Interviewer: Which surface does the binder cover? The target is a helix-turn-helix transcriptional regulator from Methanobrevibacter, or possibly one domain of it.

Target sequence: MNSYSKCPIELVVRLIKKKWVVQILRDLFFGKSRFSEFKKDKPLLSNKVLSNCLKSMEKDGLIQRISDRYERDVEYILTKKGQALNKIVYELAMFSIDEDMGDTKFNDETKGKLRSSFKDKLLFKS

Starting minibinder: NELLRQLKDIREGFEVILEGDEDMAMPQLQYIDDLMEENPKINEFLSEEEFEKLMDLYKSGDREAARKLLKKVYKKFQKKLDKYIASQ

Modelled complex:
Amino acid sequence: MNSYSKCPIELVVRLIKKKWVVQILRDLFFGKSRFSEFKKDKPLLSNKVLSNCLKSMEKDGLIQRISDRYERDVEYILTKKGQALNKIVYELAMFSIDEDMGDTKFNDETKGKLRSSFKDKLLFKS
Amino acid sequence: NELLRQLKDIREGFEVILEGDEDMAMPQLQYIDDLMEENPKINEFLSEEEFEKLMDLYKSGDREAARKLLKKVYKKFQKKLDKYIASQ
């Protein structure tokens, strides 16, 4: 137990291996911030599971909840700690592209567009 | 088919709040509000007037009144959803 808790790789893995965390991080880096936006195009993501995921990510210090005084417009944004995962998420994408892991093999033009998009969203911030 | 998926999401959203997850009340209600804007047919199952009152009560922090109305709204919604499912 103690030797496992001291491994830096395992510490990060324990953080991001939780179900849906990496997918929500991706969405946040791509500019999504609302519960409904995280739900979009994820048919296997239930409301209860997403609720628990967001609460867990808050507890882990990856995101913070922002709302106005009346809580009418609740958004989630990356914390400094959450933002620091940008390169890890980028390298996950690069590995998948480089190894042709998709259901459909990407041609070179598509790969180029994907690499540029991930670079812009994850490595360059305005 | 899309309507049924949205109605089931709305039901689950109410259930999350009713099971005591008050921190998620406004995110769930906002999601439901977005669905109602997307698909006006949801108004046949969920009164826009009652839903706005529910939102207002949660915003004001009147949790006791909000939960009372939520239980009433949920019961009505579940009845209509059950009838719709049976007709499919």

Designer: It covers a helical patch around the target's Phe35, Asn47 and Lys55, reaching a strand at Arg65 and a loop around Arg72. The binder presents mainly its first two helices. All structures and binding effects here are computed predictions, not measurements.

Interviewer: Each candidate alters the best design so far. The first has leucine in place of the binder's Val16, glutamate in place of Asp21 and isoleucine in place of Tyr31. What do the originals touch?

Designer: Val16 meets the target's Lys48, Asp21 forms a salt bridge with its Lys55, and Tyr31 lies across its Phe35, Ser36, Lys39 and Asn47. The predicted effect is strongly negative. No reliable binding arrangement emerges, so no single replacement can be blamed.

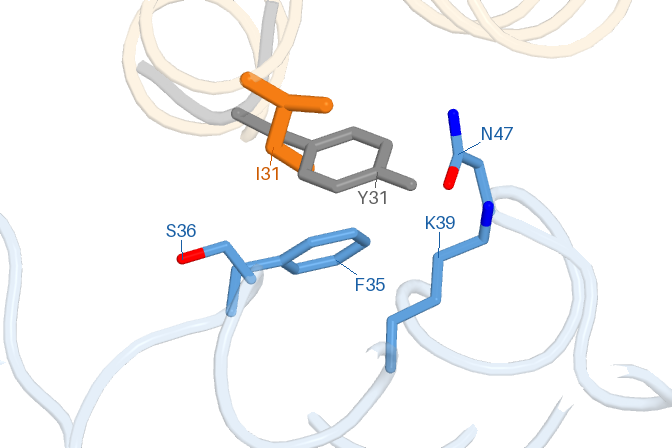
Isoleucine in place of Tyr31 near the target's Phe35, Ser36, Lys39 and Asn47, with the old side chain gray, the new orange and target residues blue. In every panel, a dashed line is a polar contact in that particular model; only those that persist from model to model count as bonds in the text.

Interviewer: What about phenylalanine in place of Met55, in the binder's fourth helix?

Designer: The methionine has no lasting target contact. The modelled interaction gets stronger, and we keep the replacement. The ring rests against the target's Arg72, which also gains a salt bridge from the binder's Glu52. Aromatic rings often suit arginine's flat, charged end, which may help here.

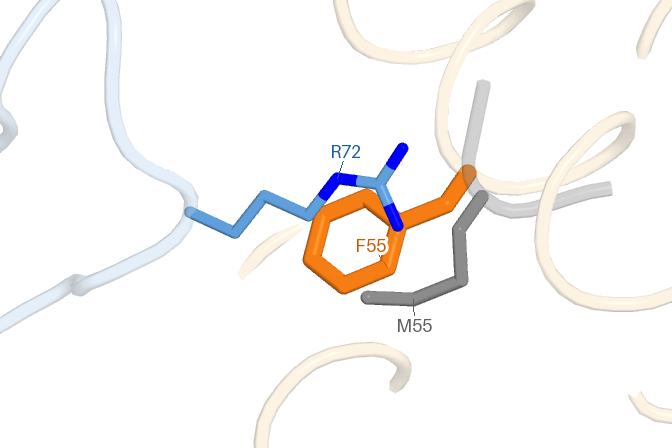
Phenylalanine in place of Met55, with the target's Arg72.

Interviewer: Next come phenylalanine in place of Glu12, lysine in place of Asp21 and valine in place of Pro27.

Designer: Glu12 touches the target's Ser46 and hydrogen-bonds to its Asn47 backbone, Asp21 pairs with its Lys55, and Pro27 meets its Arg65. The modelled interaction gets much weaker. The phenylalanine and valine both find contacts, but the hydrogen bond goes and the new lysine sits near the target's Lys55. Repulsion plausibly contributes.

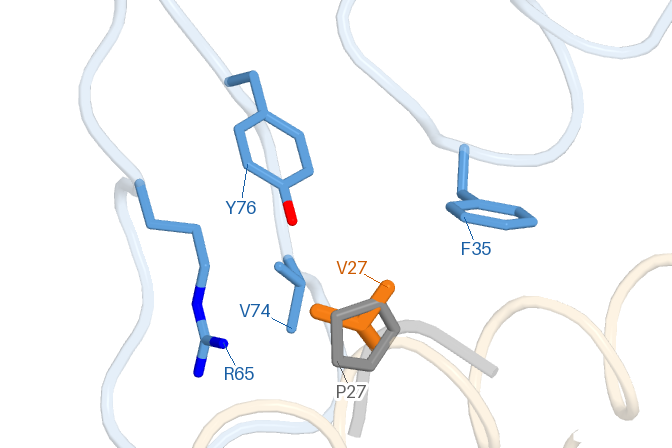
Valine in place of Pro27, with the target's Phe35, Arg65, Val74 and Tyr76.

Interviewer: And histidine in place of Gln30, in the second helix?

Designer: Gln30 touches the target's Arg34, Asp73 and Val74, hydrogen-bonding to the Val74 backbone. The predicted effect is negative. Histidine bonds to the target's Arg72 backbone instead, and the binder loses salt bridges to Arg34 and Arg72. The ring may fit this loop less comfortably than an amide.

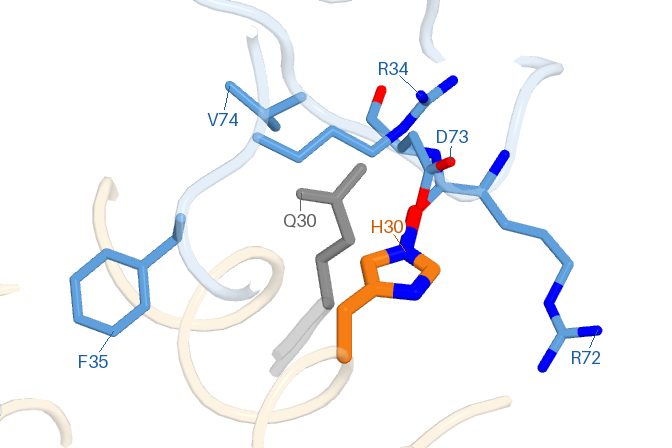
Histidine in place of Gln30, with the target's Arg34, Arg72, Asp73 and Val74.

Interviewer: Suppose we put glutamine in place of Arg5, aspartate in place of Glu12 and asparagine in place of Gln30.

Designer: Arg5 has no regular partner, Glu12 meets the target's Ser46 and Asn47, and Gln30 has the contacts just described. Together the replacements strengthen the modelled interaction, and all carry forward. Gln5 stays clear of the target, Asp12 touches its Asn47, and Asn30 hydrogen-bonds to its Arg34 and Asp73. The shorter amide may fit better, though its contribution isn't isolated.

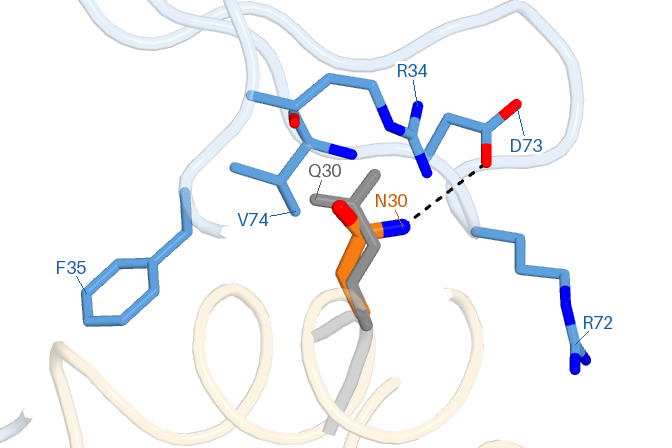
Asparagine in place of Gln30, with the target's Arg34, Arg72, Asp73 and Val74.

Interviewer: How about aspartate in place of Gly13 and proline in place of Glu19, both in the first helix?

Designer: Gly13 grazes the target's Asn47, and Glu19 forms a salt bridge with its Lys48. The predicted effect is sharply negative, with no dependable placement of the binder. Aspartate could crowd the interface, while proline removes a charge and can disrupt a helix.

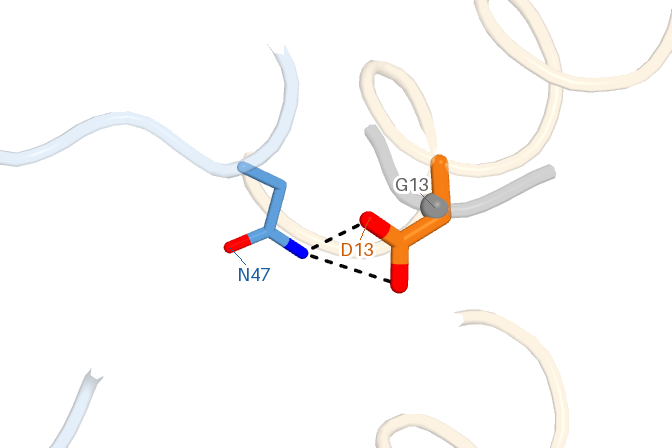
Aspartate in place of Gly13, with the target's Asn47.

Interviewer: What happens with tyrosine in place of Asp23, early in the second helix?

Designer: Asp23 makes a salt bridge and a backbone hydrogen bond with the target's Arg65, but lies near its negatively charged Glu58. The predicted effect is positive, so tyrosine stays. It keeps the backbone bond, lies against the target's Lys55, Glu58 and Arg65, and hydrogen-bonds to Glu58. Broader packing and relief from repulsion probably outweigh the lost salt bridge.

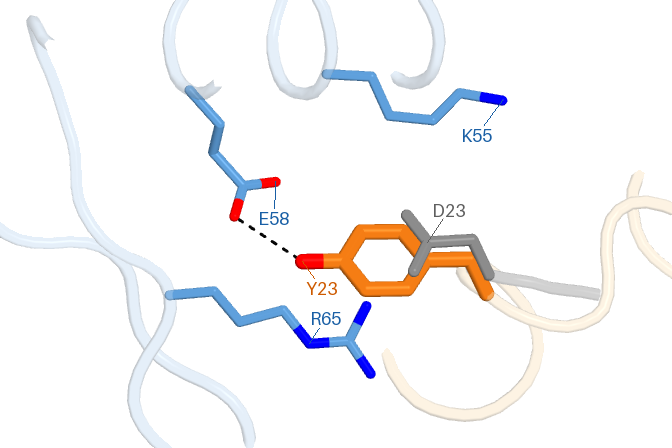
Tyrosine in place of Asp23, with the target's Lys55, Glu58 and Arg65.

Interviewer: Now take tyrosine in place of Val16, with leucine in place of both Met24 and Tyr31.

Designer: Val16 touches the target's Asn47 and Lys48, Met24 its Phe35, Ser51 and Lys55, and Tyr31 its Phe35, Ser36 and Lys39. The modelled interaction becomes far weaker, and the binder's position is uncertain. Reshaping so much of the packing surface may spoil the fit.

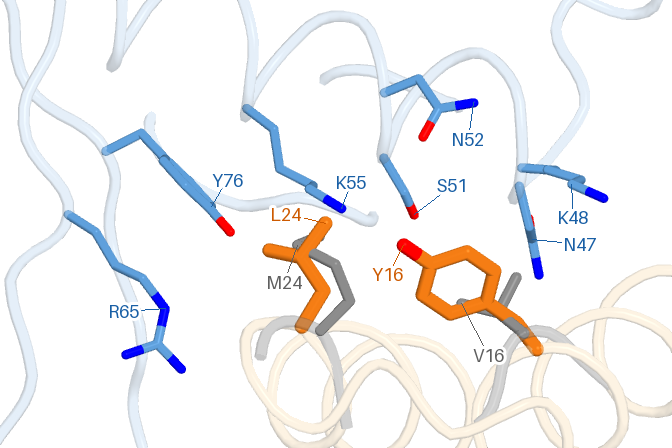
Leucine in place of Met24 and tyrosine in place of Val16, with the target's Asn47, Lys48, Ser51 and Lys55.

Interviewer: And glutamine in place of Asp21, alone?

Designer: This binder loop residue pairs with the target's Lys55. The predicted effect is large and negative. Glutamine only brushes the target's Lys48, Ser51, Asn52 and Lys55, so losing the salt bridge is the likely cause. Charge may not be everything, since the earlier glutamate candidate also fares badly, albeit with other replacements.

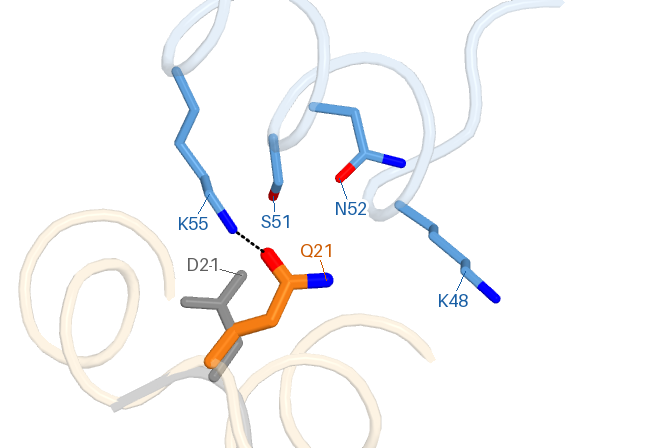
Glutamine in place of Asp21, with the target's Lys48, Ser51, Asn52 and Lys55.

Interviewer: Consider leucine in place of Met24, with methionine in place of both Pro27 and Gln28.

Designer: Met24 and Gln28 both touch the target's Phe35, Gln28 also hydrogen-bonds to its Asn47 and Ser51, and Pro27 meets its Arg65 and Val74. The modelled interaction weakens greatly. Both new methionines reach the target's Phe35, but Leu24 loses it, and the binder's Tyr23 and Asn30 lose hydrogen bonds involving backbone atoms. The added bulk may displace the helix.

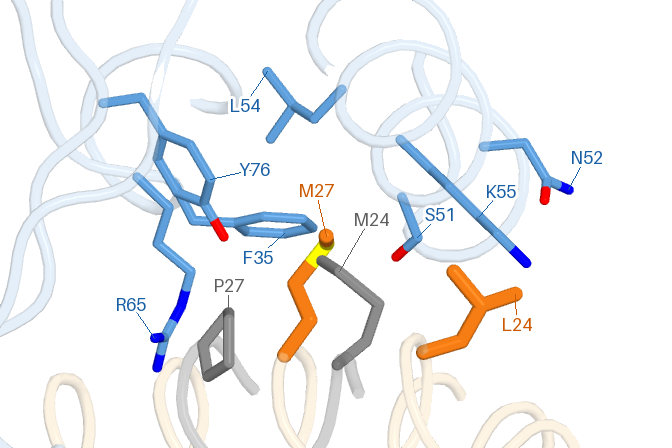
Methionine in place of Pro27 and leucine in place of Met24, with the target's Phe35, Ser51, Leu54 and Tyr76.

Interviewer: What does isoleucine in place of the binder's Glu52 do?

Designer: The glutamate forms a salt bridge with the target's Arg72. The modelled interaction is essentially unchanged, and Glu52 stays. Isoleucine makes no sustained contact, suggesting that this bridge contributes little.

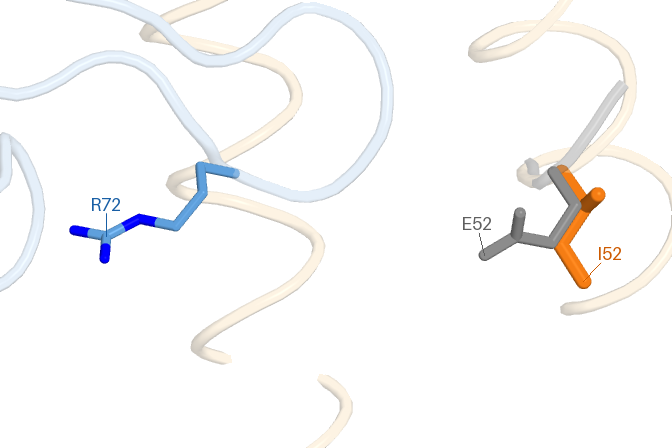
Isoleucine in place of Glu52, with the target's Arg72.

Interviewer: And aspartate in place of the binder's Phe55?

Designer: The ring lies against the target's Arg72. The predicted effect is about neutral, and we retain phenylalanine. Aspartate finds no consistent partner, and the binder's Glu52 loses its bridge too. The ring seems dispensable in this design, so the contacts don't fully explain its earlier benefit.

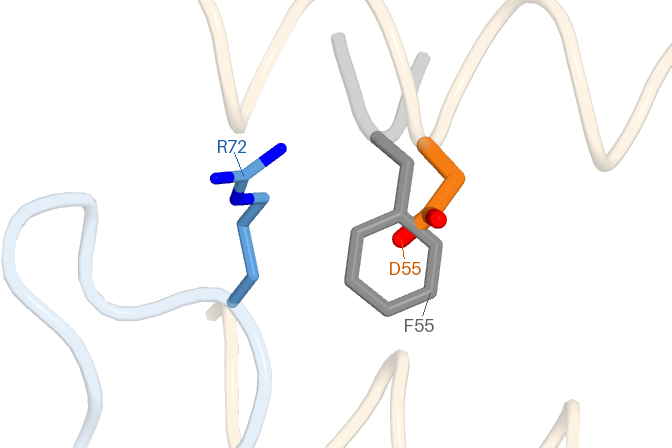
Aspartate in place of Phe55, with the target's Arg72.

Interviewer: Then we have methionine in place of Gly13, tyrosine in place of Asp33 and valine in place of Lys59.

Designer: Gly13 skims the target's Asn47, Asp33 pairs with its Arg72, and Lys59 touches its Tyr70 while sitting near that same arginine. The predicted effect is heavily negative, and no convincing complex forms. Crowding at position 13 or the lost salt bridge could be responsible.

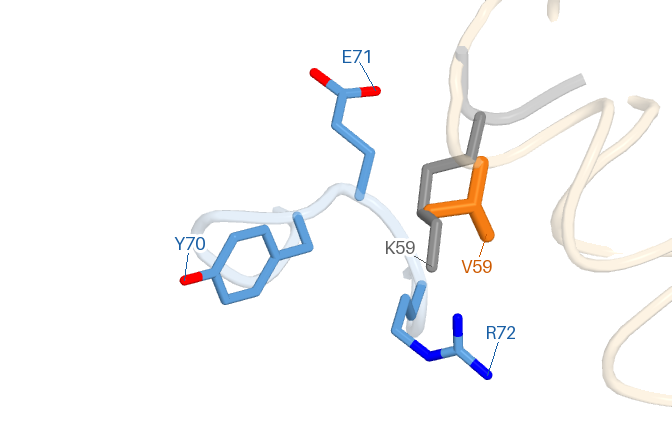
Valine in place of Lys59, with the target's Tyr70, Glu71 and Arg72.

Interviewer: What about isoleucine in place of both Met26 and Gln28?

Designer: Met26 touches the target's Arg72, while Gln28 meets its Phe35 and hydrogen-bonds to its Asn47 and Ser51. The modelled interaction gets stronger, and both replacements are kept. Ile26 has only light contact with the target's loop. Ile28 gives up the hydrogen bonds but rests on the target's Phe35, as the binder's Pro27 now does too. Better nonpolar packing is plausible, though neither replacement can take sole credit.

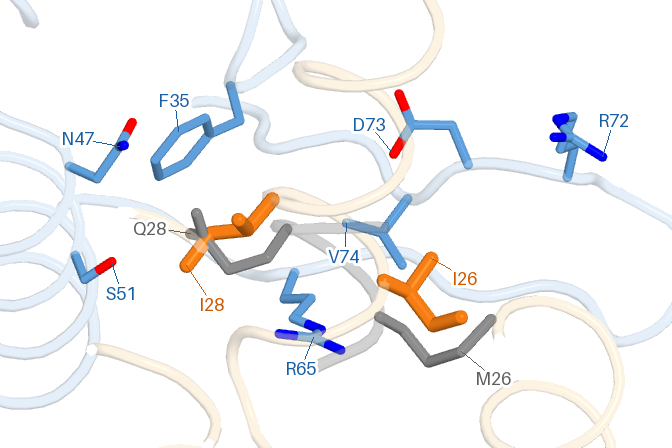
Isoleucine in place of Gln28 and Met26, with the target's Phe35, Asn47, Ser51 and Arg72.

Interviewer: And threonine in place of that Ile28?

Designer: The isoleucine sits against the target's Phe35. Here the predicted effect is negative. Threonine scarcely reaches the target's Phe35 and Ser51, and the binder's Pro27 loses contact with Arg65. A smaller, more polar side chain probably covers the ring less well.

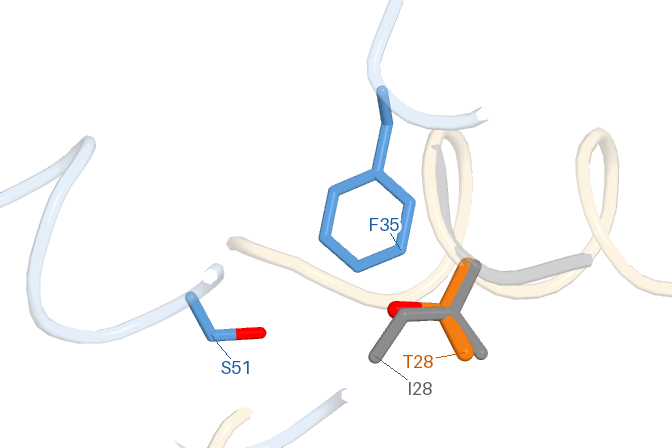
Threonine in place of Ile28, with the target's Phe35 and Ser51.

Interviewer: How does leucine in place of Met24 fare alongside glutamate in place of Phe51?

Designer: Met24 spans the target's Phe35, Ser51 and Lys55, while the binder's Phe51 just grazes Arg72. The modelled interaction is much weaker. The binder shifts, its Leu24 and Tyr23 both lose the target's Lys55, and its Glu51 has no stable partner. Branched leucine may lack methionine's reach, but the new charge could also disturb the binder's fold.

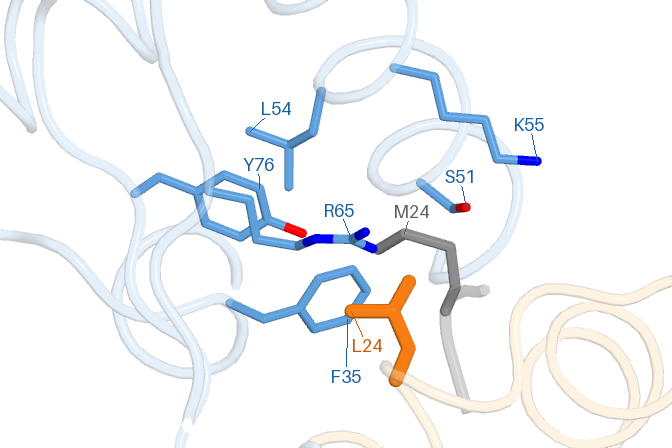
Leucine in place of Met24, with the target's Phe35, Ser51, Leu54 and Lys55.

Interviewer: And tyrosine in place of Asn30?

Designer: Asn30 hydrogen-bonds to the target's Asp73 and to its Arg72 backbone. The modelled interaction gets weaker. Tyrosine bonds to the target's Glu71 backbone instead, and the binder's Asp33 and Glu52 lose their bridges to Arg72. As with histidine, a ring here may unsettle the loop contacts.

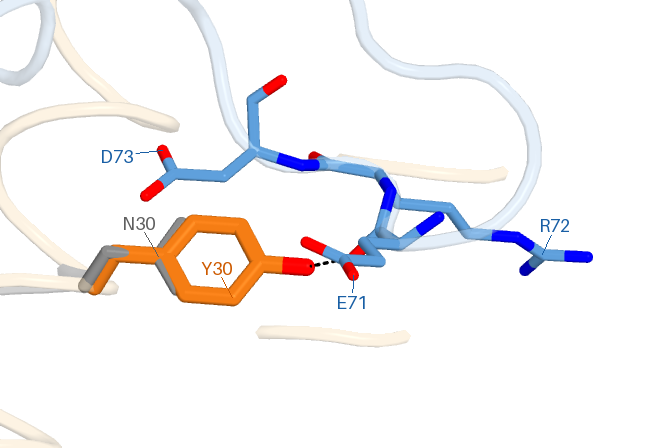
Tyrosine in place of Asn30, with the target's Glu71, Arg72 and Asp73.

Interviewer: Which design comes out best overall?

Designer: The one carrying Gln5, Asp12, Tyr23, Ile26, Ile28, Asn30 and Phe55. Its modelled interaction is far stronger than the starting design's, and its interface is confidently predicted.

Final sequence: NELLQQLKDIRDGFEVILEGDEYMAIPILNYIDDLMEENPKINEFLSEEEFEKLFDLYKSGDREAARKLLKKVYKKFQKKLDKYIASQ

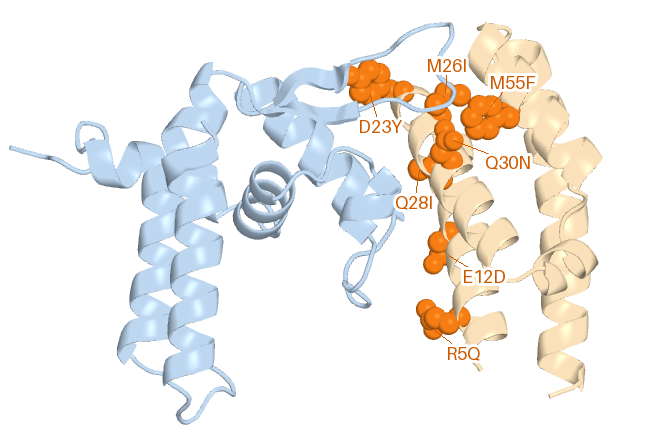
The whole final complex, with the target pale blue, the binder pale orange and side chains that differ from the start as orange spheres.

Interviewer: What does this target want from a binder?

Designer: The predictions favor nonpolar cover for the target's Phe35, supplied by the binder's Met24, Pro27, Ile28 and Tyr31. Around that, they favor aspartate at binder position 21 facing the target's Lys55, tyrosine at 23 between its Glu58 and Arg65, and a small amide at 30 against its loop. The binder's Glu52 and Phe55 appear more negotiable.

They disfavor removing the charge at binder position 21, threonine at 28, and histidine or tyrosine at 30. Enlarging Gly13 or Val16, putting leucine at 24 and replacing Tyr31 also warrant caution, although that evidence comes only from combined replacements.